Reshaping a minibinder against a Cohnella LytTR-type domain

The binder covers a surface of an HTH LytTR-type domain-containing protein from Cohnella, formed by the strands near its amino terminus, a further strand and loop, and a short helix. Nonpolar side chains mingle there with exposed backbone and acidic groups. All structures and binding effects described here are computational predictions, not measurements.

Target sequence: MLLPLLNSRGEHRLLDVKEIVYLQTDGAGKMTIYSYDDEYKMISTVKDLSDLLQESGFVRTDRGTLVHPKRVETFDGILNIVKLRTRNGEVIAPVSGKAQKQIMSYLKSLREVKMDEE

Starting binder, 91 residues: MEEEKIERSEEYIKSEVRQYREAMKTASPKQLRFLRKQLNYMIEDTKEEIEEVEDEEDDSEEKEEELEELMEIYKSYKELFKELEELLEAQ

Structure prediction before any mutation:
């Protein structure tokens, strides 16, 4: 699935959703979409993007946050955060109590599949 | 705010329209409906800009040039919207 987006340099790009690490809103209907290498902007809602990206495996971890579970390096169930990686280093994203069980189950499933392949 | 109007050059709009058309070639019905929402926002935003410029007390040549540019942008988005609607009807 390709999304037409504006990157950090103001250039129009088609972004493959597989490259998305996570995305967040700042409450004003402005979405920032983070890949490993760049960030992109669009006007949308977390609900609309969650509905669109659900079939690609994205999980809504918080009211304002979607993550790609395959991009999660660590889940901390005590702090209720996930740790992700971009070119600029480690990023921390919140996990709501409602999403905790879902994200843990998803990460366990990915871990089991990855072990079978290797 | 006025800096945003300047950033929408002819090349910027042509690139934006091209990227939408490319995404539409492989879009599912769900993605087409999402892109329709995006495009509708862009059209309404442009329409609001046109209304704001029209309400200026200034009747200068600069105002008329700005309105003409905004109207071309509006037409480009409306054309793209029509193409997208045709794809949805074909689903």
């Amino acid at each position: 699935m390709l999304l037409p987006l504006l990157n950090s340099r103001g250039e129009h790009r088609l972004l493959d959703v597989k490259e998305i690490v996570y995305l967040q809103t700042d409450g004003a209907g402005k979405m920032t979409i983070y890949s490993y290498d760049d960030e992109y902007k669009m006007i949308s809602t977390v609900k609309d993007l969650s509905d669109l990206l659900q079939e690609s495996g994205f999980v809504r971890t918080d009211r304002g946050t979607l993550v790609h579970p395959k991009r999660v390096e660590t889940f901390d169930g005590i702090l209720n955060i996930v740790k992700l990686r971009t070119r600029n280093g480690e990023v921390i994203a919140p996990v709501s109590g409602k999403a905790q069980k879902q994200i843990m189950s998803y990460l366990k499933s990915l871990r089991e599949v990855k072990m079978d392949e290797e | 705010m006025e800096e945003e109007k300047i950033e929408r050059s002819e090349e910027y709009i042509k690139s934006e329209v091209r990227q939408y058309r490319e995404a539409m070639k492989t879009a599912s019905p769900k993605q087409l409906r999402f892109l329709r929402k995006q495009l509708n926002y862009m059209i309404e935003d442009t329409k609001e800009e046109i209304e704001e410029v029209e309400d200026e007390e200034d009747d200068s040549e600069e105002k008329e040039e700005e309105l003409e540019e905004l109207m071309e942008i509006y037409k480009s988005y409306k054309e793209l919207f029509k193409e997208l609607e045709e794809l949805l009807e074909a689903q």

The binder's first helix lies along target Pro4, His12 and Leu14, while its second reaches the amino terminus and the stretch from Met42 to Leu52. Every replacement is made in the binder, and each variant is built on and compared with the running best, initially the starting design.

Y12Q/Q38W changes Tyr12, which touches target Leu6 and His12, and Gln38, which hydrogen-bonds to the backbone of target Ile43. Predicted affinity turns out far lower. No reliable bound arrangement emerges, so the contacts cannot show which replacement is responsible.

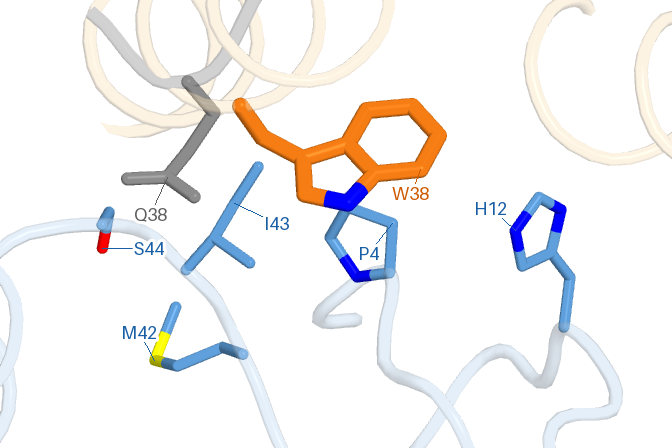
Q38W near target Pro4, Met42 and Ile43, with the old side chain gray, the new one orange and target residues blue. The close-ups each come from a single predicted structure, whose polar contacts are dashed; the description keeps to bonds found in a majority of the models.

Y12S/Y20W alters Tyr12 again, along with Tyr20, which rests on target Pro4. The computed verdict is an improved binder, and this becomes the running best. Ser12 hydrogen-bonds to target His12, and Trp20 keeps the proline contact. Binder Gln38 gains target Met42, while Ser15 largely leaves His12. A broader ring may cover the proline better, although the two replacements cannot be credited separately.

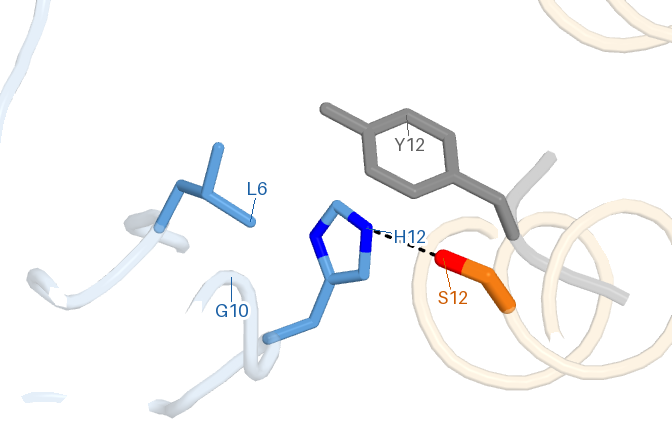
Y12S beside target Leu6, Gly10 and His12.

E16K/Y41F changes Glu16, against target His12, and Tyr41, against target Ile43. With this pair, we see much looser predicted binding. Both new side chains keep those partners, so the contacts do not explain the loss. A positive charge may be unwelcome beside the histidine.

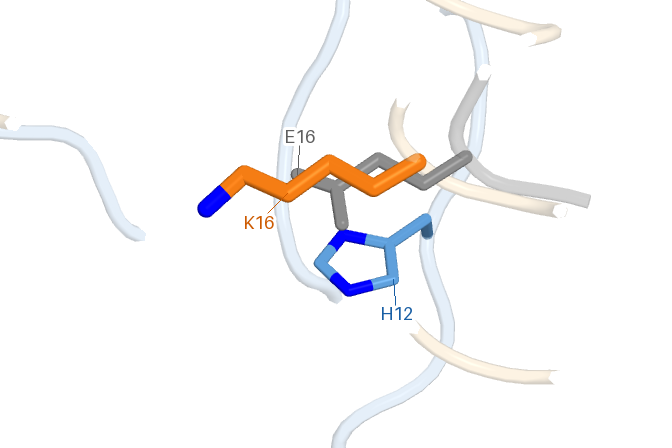
E16K beside target His12.

E16R/F34Y replaces Glu16 together with Phe34, which sits among target Met42, Asp48, Leu49 and Leu52. Owing to these replacements, the modelled complex weakens greatly and has no dependable arrangement. Burying a hydroxyl among mostly nonpolar groups could be costly, as could the charge reversal.

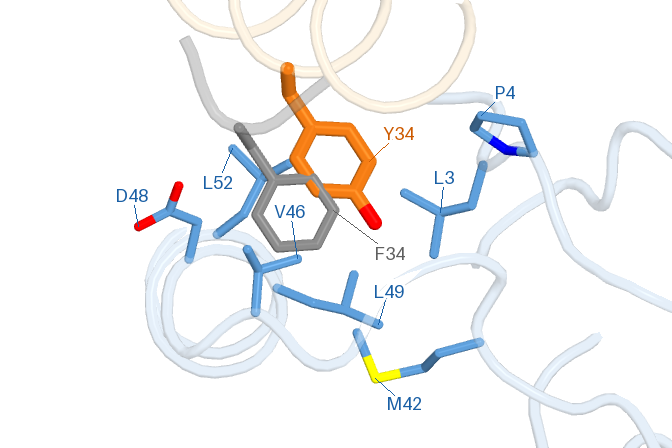
F34Y among target Leu3, Met42, Asp48, Leu49 and Leu52.

Q19R/E22K changes two neighbors of target Leu14. In the running best, Gln19 also hydrogen-bonds to the backbone of target His12 and Arg13. Affinity following this pair is predicted to be far lower, and the binder cannot be placed with confidence. Arginine may fail to reproduce the amide's bonds, and added positive charge near target Arg13 may be repelled.

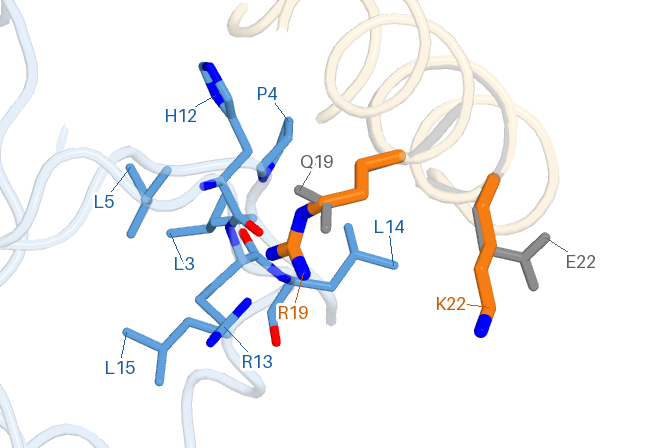
Q19R/E22K laid onto the earlier pose, near target His12, Arg13 and Leu14.

Y41N/L87M replaces Tyr41, on target Ile43, and Leu87, in the third helix with no lasting target contact. The prediction is a roughly equivalent binder, and the running best stays. Neither new residue holds a contact. The ring at 41 thus seems dispensable here, which casts suspicion on Lys16 in E16K/Y41F.

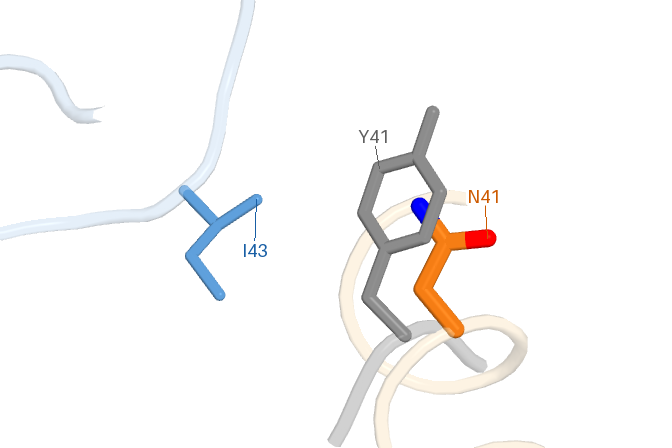
Y41N beside target Ile43.

Q19H/Q38S changes two glutamines that bond to target backbone, the first at His12 and Arg13 and the second at Ile43. If we introduce both, expected binding is much looser, with no trustworthy placement. A rigid imidazole and a short serine may be unable to reach the same backbone groups.

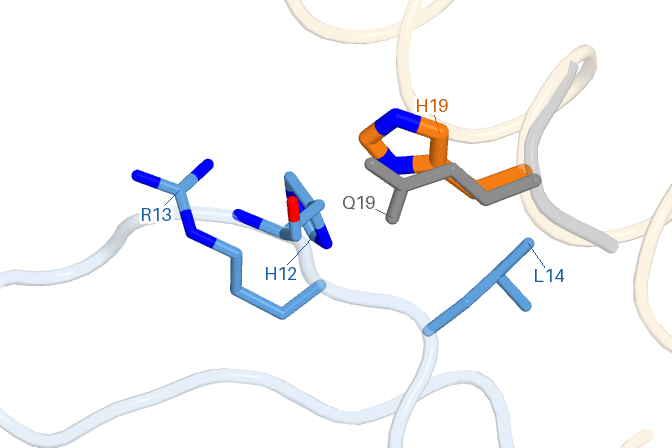
Q19H laid onto the earlier pose, near target His12, Arg13 and Leu14.

L35E/Q38E alters Leu35, on target Pro4, and Gln38, against target Met42 and Ile43. The predicted complex weakens sharply and loses its defined geometry. Two carboxylates are probably costly to bury here, and glutamate lacks glutamine's hydrogen-bond donor.

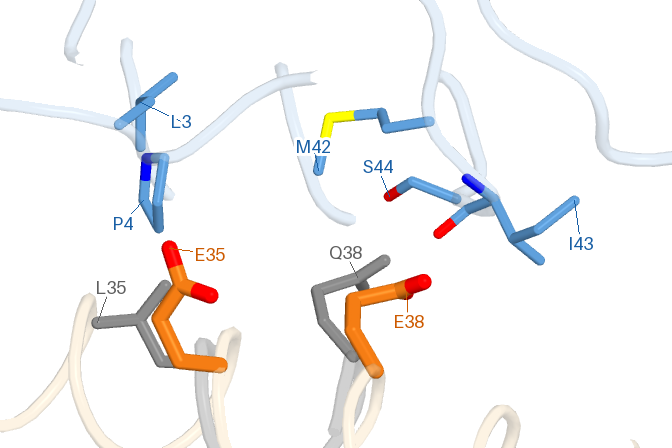
L35E/Q38E laid onto the earlier pose, near target Pro4, Met42 and Ile43.

Q31F/Q38Y pairs a change at Gln38 with one at Gln31, which touches target Met1 and bonds to the backbone of Leu2. Computed affinity turns out far lower, without a credible bound structure. Phenylalanine cannot make that bond, but its effect is not separable from the tyrosine's.

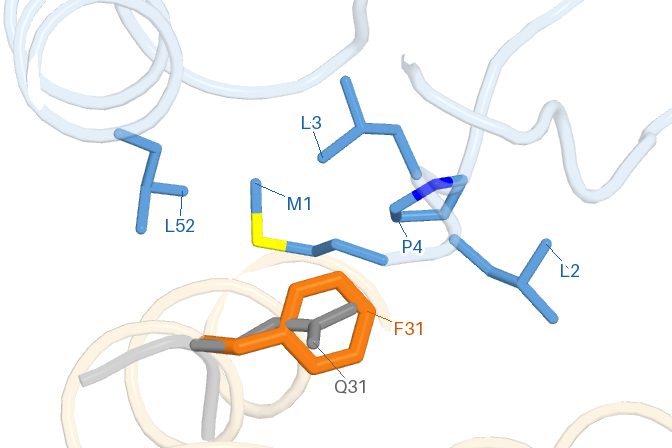
Q31F near target Met1, Leu2 and Leu52.

S15D/Q38Y combines the same tyrosine with a replacement of Ser15, which only grazes target His12. The modelled verdict is a severely impaired binder with no settled position. A carboxylate beside binder Glu16 might be unfavorable, but the cause remains open.

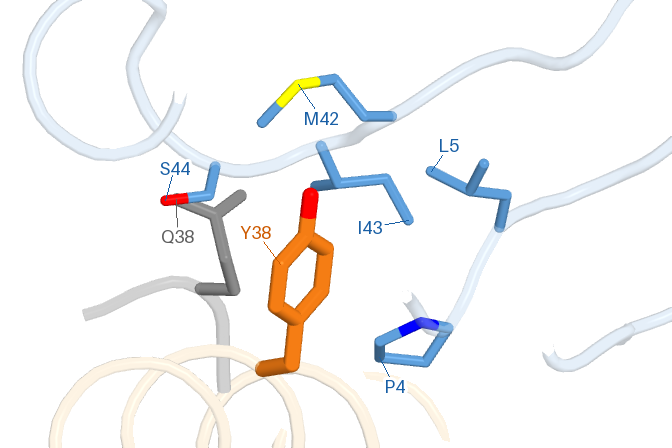
Q38Y near target Pro4, Met42 and Ile43.

E16Y/A23G changes Glu16, on target His12, and Ala23, on target Pro4. Here we see looser predicted binding. The binder shifts: Tyr16 spreads across target His12, Arg13 and Leu14, while Gly23 loses the proline. Binder Trp20 and Gln38 gain contacts, but Ser12 loses its hydrogen bond and Gln19 its packing against His12 and Arg13. The larger ring may displace these neighbors, and glycine tends to destabilize helices.

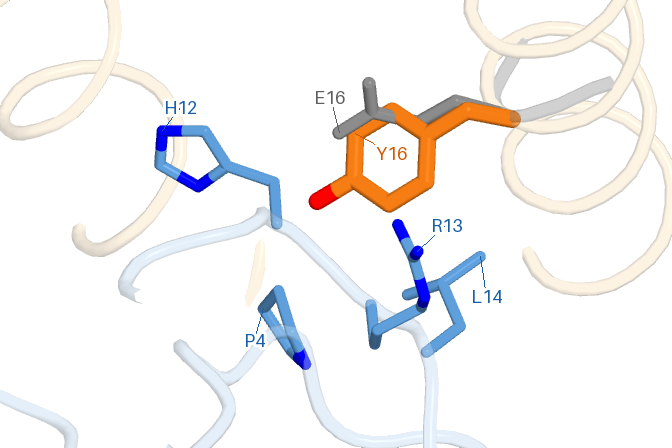
E16Y near target His12, Arg13 and Leu14, with the old binder laid onto the new pose.

K30I/L35A replaces Lys30, which hydrogen-bonds to the backbone of target Asp51, and Leu35, on target Pro4. With these changes, the computed complex weakens greatly and no clear arrangement remains. Isoleucine offers neither a side-chain donor nor a charge to this acidic edge, and alanine may leave a gap.

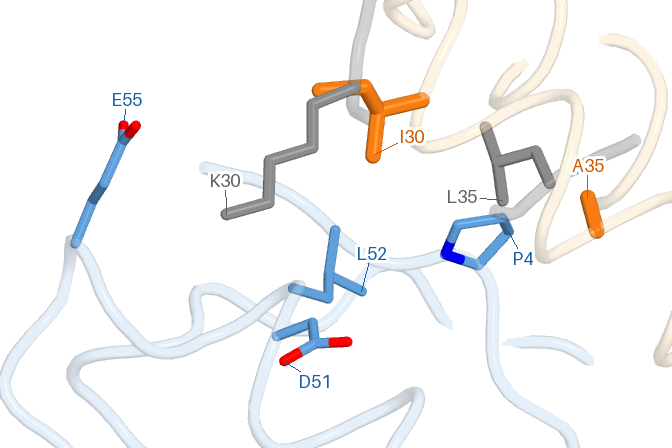
K30I/L35A near target Pro4, Asp51 and Glu55.

E16N/Q38I changes Glu16, beside target His12, and Gln38, with its bond to target Ile43. Predicted affinity turns out far lower, and the placement is unreliable. Asparagine shortens the reach toward the histidine, while isoleucine cannot hydrogen-bond through its side chain; either could matter.

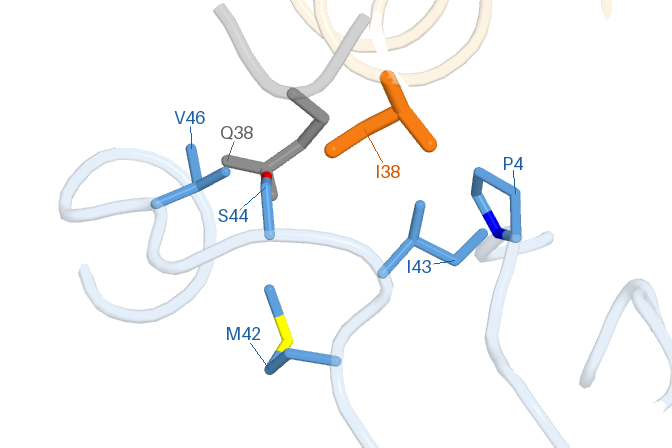
Q38I near target Pro4, Met42 and Ile43.

Q38Y/M42N changes Gln38, against target Met42 and Ile43, and the binder's own Met42, which has no lasting target contact. The predicted verdict is an improved binder, the new running best. Tyr38 lies against target Pro4, Met42 and Ile43 and hydrogen-bonds to the backbone of Pro4, while Asn42 just brushes Ile43. Binder Glu16 gains a hydrogen bond to His12, Phe34 reaches target Leu3, Leu35 moves from Pro4 to Met1, and Gln31 loses its backbone bond.

Tyrosine plausibly suits this site by combining a nonpolar ring with a polar tip. Yet it appeared in two failed variants, so either its partners there were harmful or it needs Asn42, one turn along the helix.

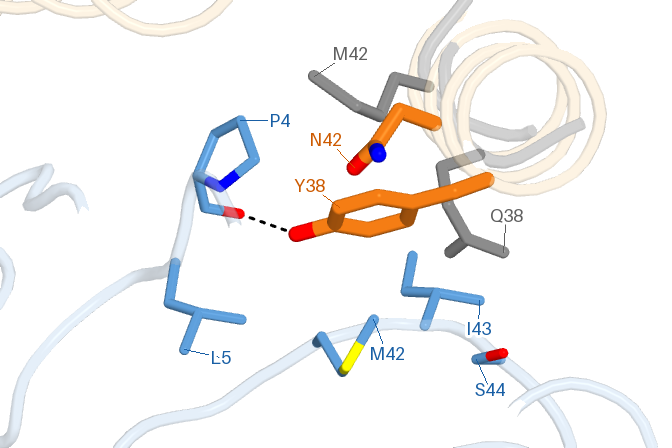
Q38Y/M42N near target Pro4, Met42 and Ile43.

I6R/E16L replaces Ile6, which has no lasting target contact, and Glu16, now hydrogen-bonded to target His12. If we introduce both, predicted binding holds about steady, and the running best is retained. Leu16 still touches the histidine, though binder Phe34 loses target Leu3. Packing apparently can substitute for the charge and hydrogen bond at 16.

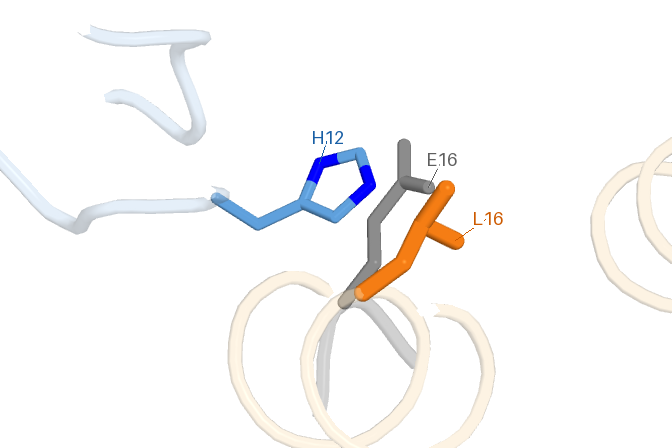
E16L beside target His12.

F34L/L35I changes Phe34, nestled among target Leu3, Met42, Asp48, Leu49 and Leu52, and Leu35, on target Met1. Owing to this pair, the modelled complex weakens sharply, leaving no convincing arrangement. Both replacements are nonpolar, so shape probably matters: leucine may underfill the ring's site, and isoleucine branches closer to the helix backbone.

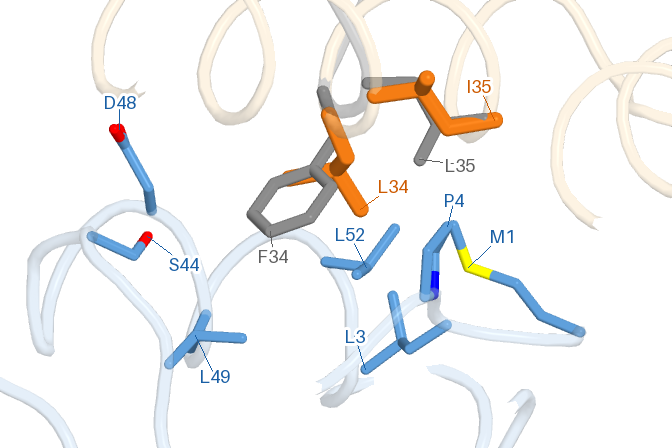
F34L/L35I laid onto the earlier pose, near target Met1, Leu3, Leu49 and Leu52.

Y38I/N42V replaces Tyr38, bonded to target Pro4, and Asn42, at the edge of target Ile43. Expected affinity turns out far lower, with no reliable placement. Losing both ring and hydroxyl is a likely cause, although valine may contribute.

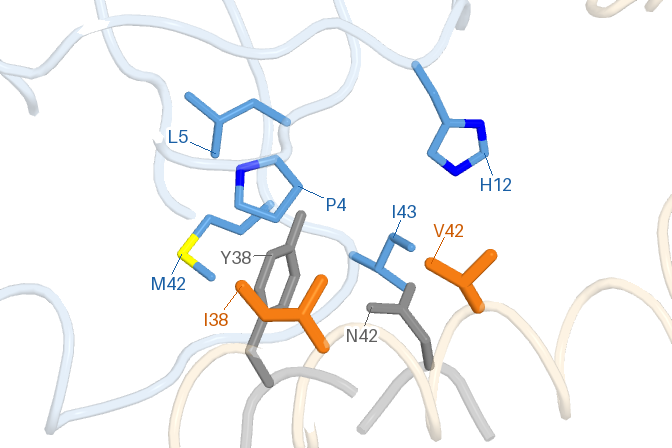
Y38I/N42V near target Pro4, Met42 and Ile43.

E16D/Y38V shortens Glu16, at target His12, and Tyr38, which spans target Pro4, Met42 and Ile43. The computed verdict is a greatly impaired binder whose position is uncertain. Aspartate keeps the charge but may fall short of the histidine, and valine cannot supply the backbone bond.

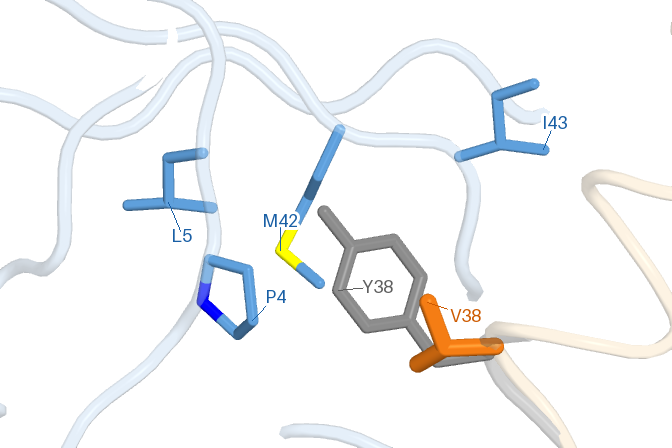
Y38V laid onto the earlier pose, near target Pro4, Met42 and Ile43.

The best design overall carries Y12S/Y20W/Q38Y/M42N. It is predicted to bind far better than the starting design, with a confidently modelled interface.

Final sequence: MEEEKIERSEESIKSEVRQWREAMKTASPKQLRFLRKYLNYNIEDTKEEIEEVEDEEDDSEEKEEELEELMEIYKSYKELFKELEELLEAQ

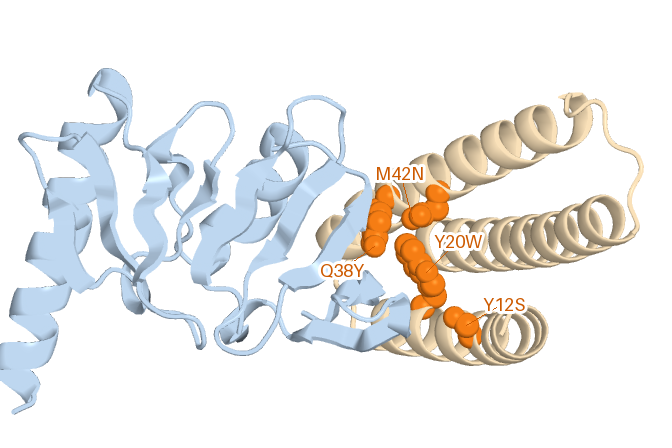
The final complex, with the target pale blue, the binder pale orange and side chains that differ from the start as orange spheres.

Because replacements came in pairs, the preferences of single positions remain inferences. On the binder's second helix, the predictions favor Phe34 in the largely nonpolar patch around target Leu49 and Leu52, with Leu35 beside it and Tyr38, accompanied by Asn42, reaching the backbone of target Pro4. Gln31 covers target Met1, and Lys30 and Lys37 form salt bridges with target Glu55 and Asp48. On the first helix, they favor Trp20 and Ala23 over Pro4, a small polar Ser12 and either glutamate or leucine at 16 beside His12, and Gln19 bonding to the strand's backbone. Positions 6, 41 and 87 appear more tolerant. The predictions argue against positive charge along target His12 to Leu14, carboxylates at binder positions 35 and 38, short or branched side chains at 38, and changes to the shape of Phe34 and Leu35.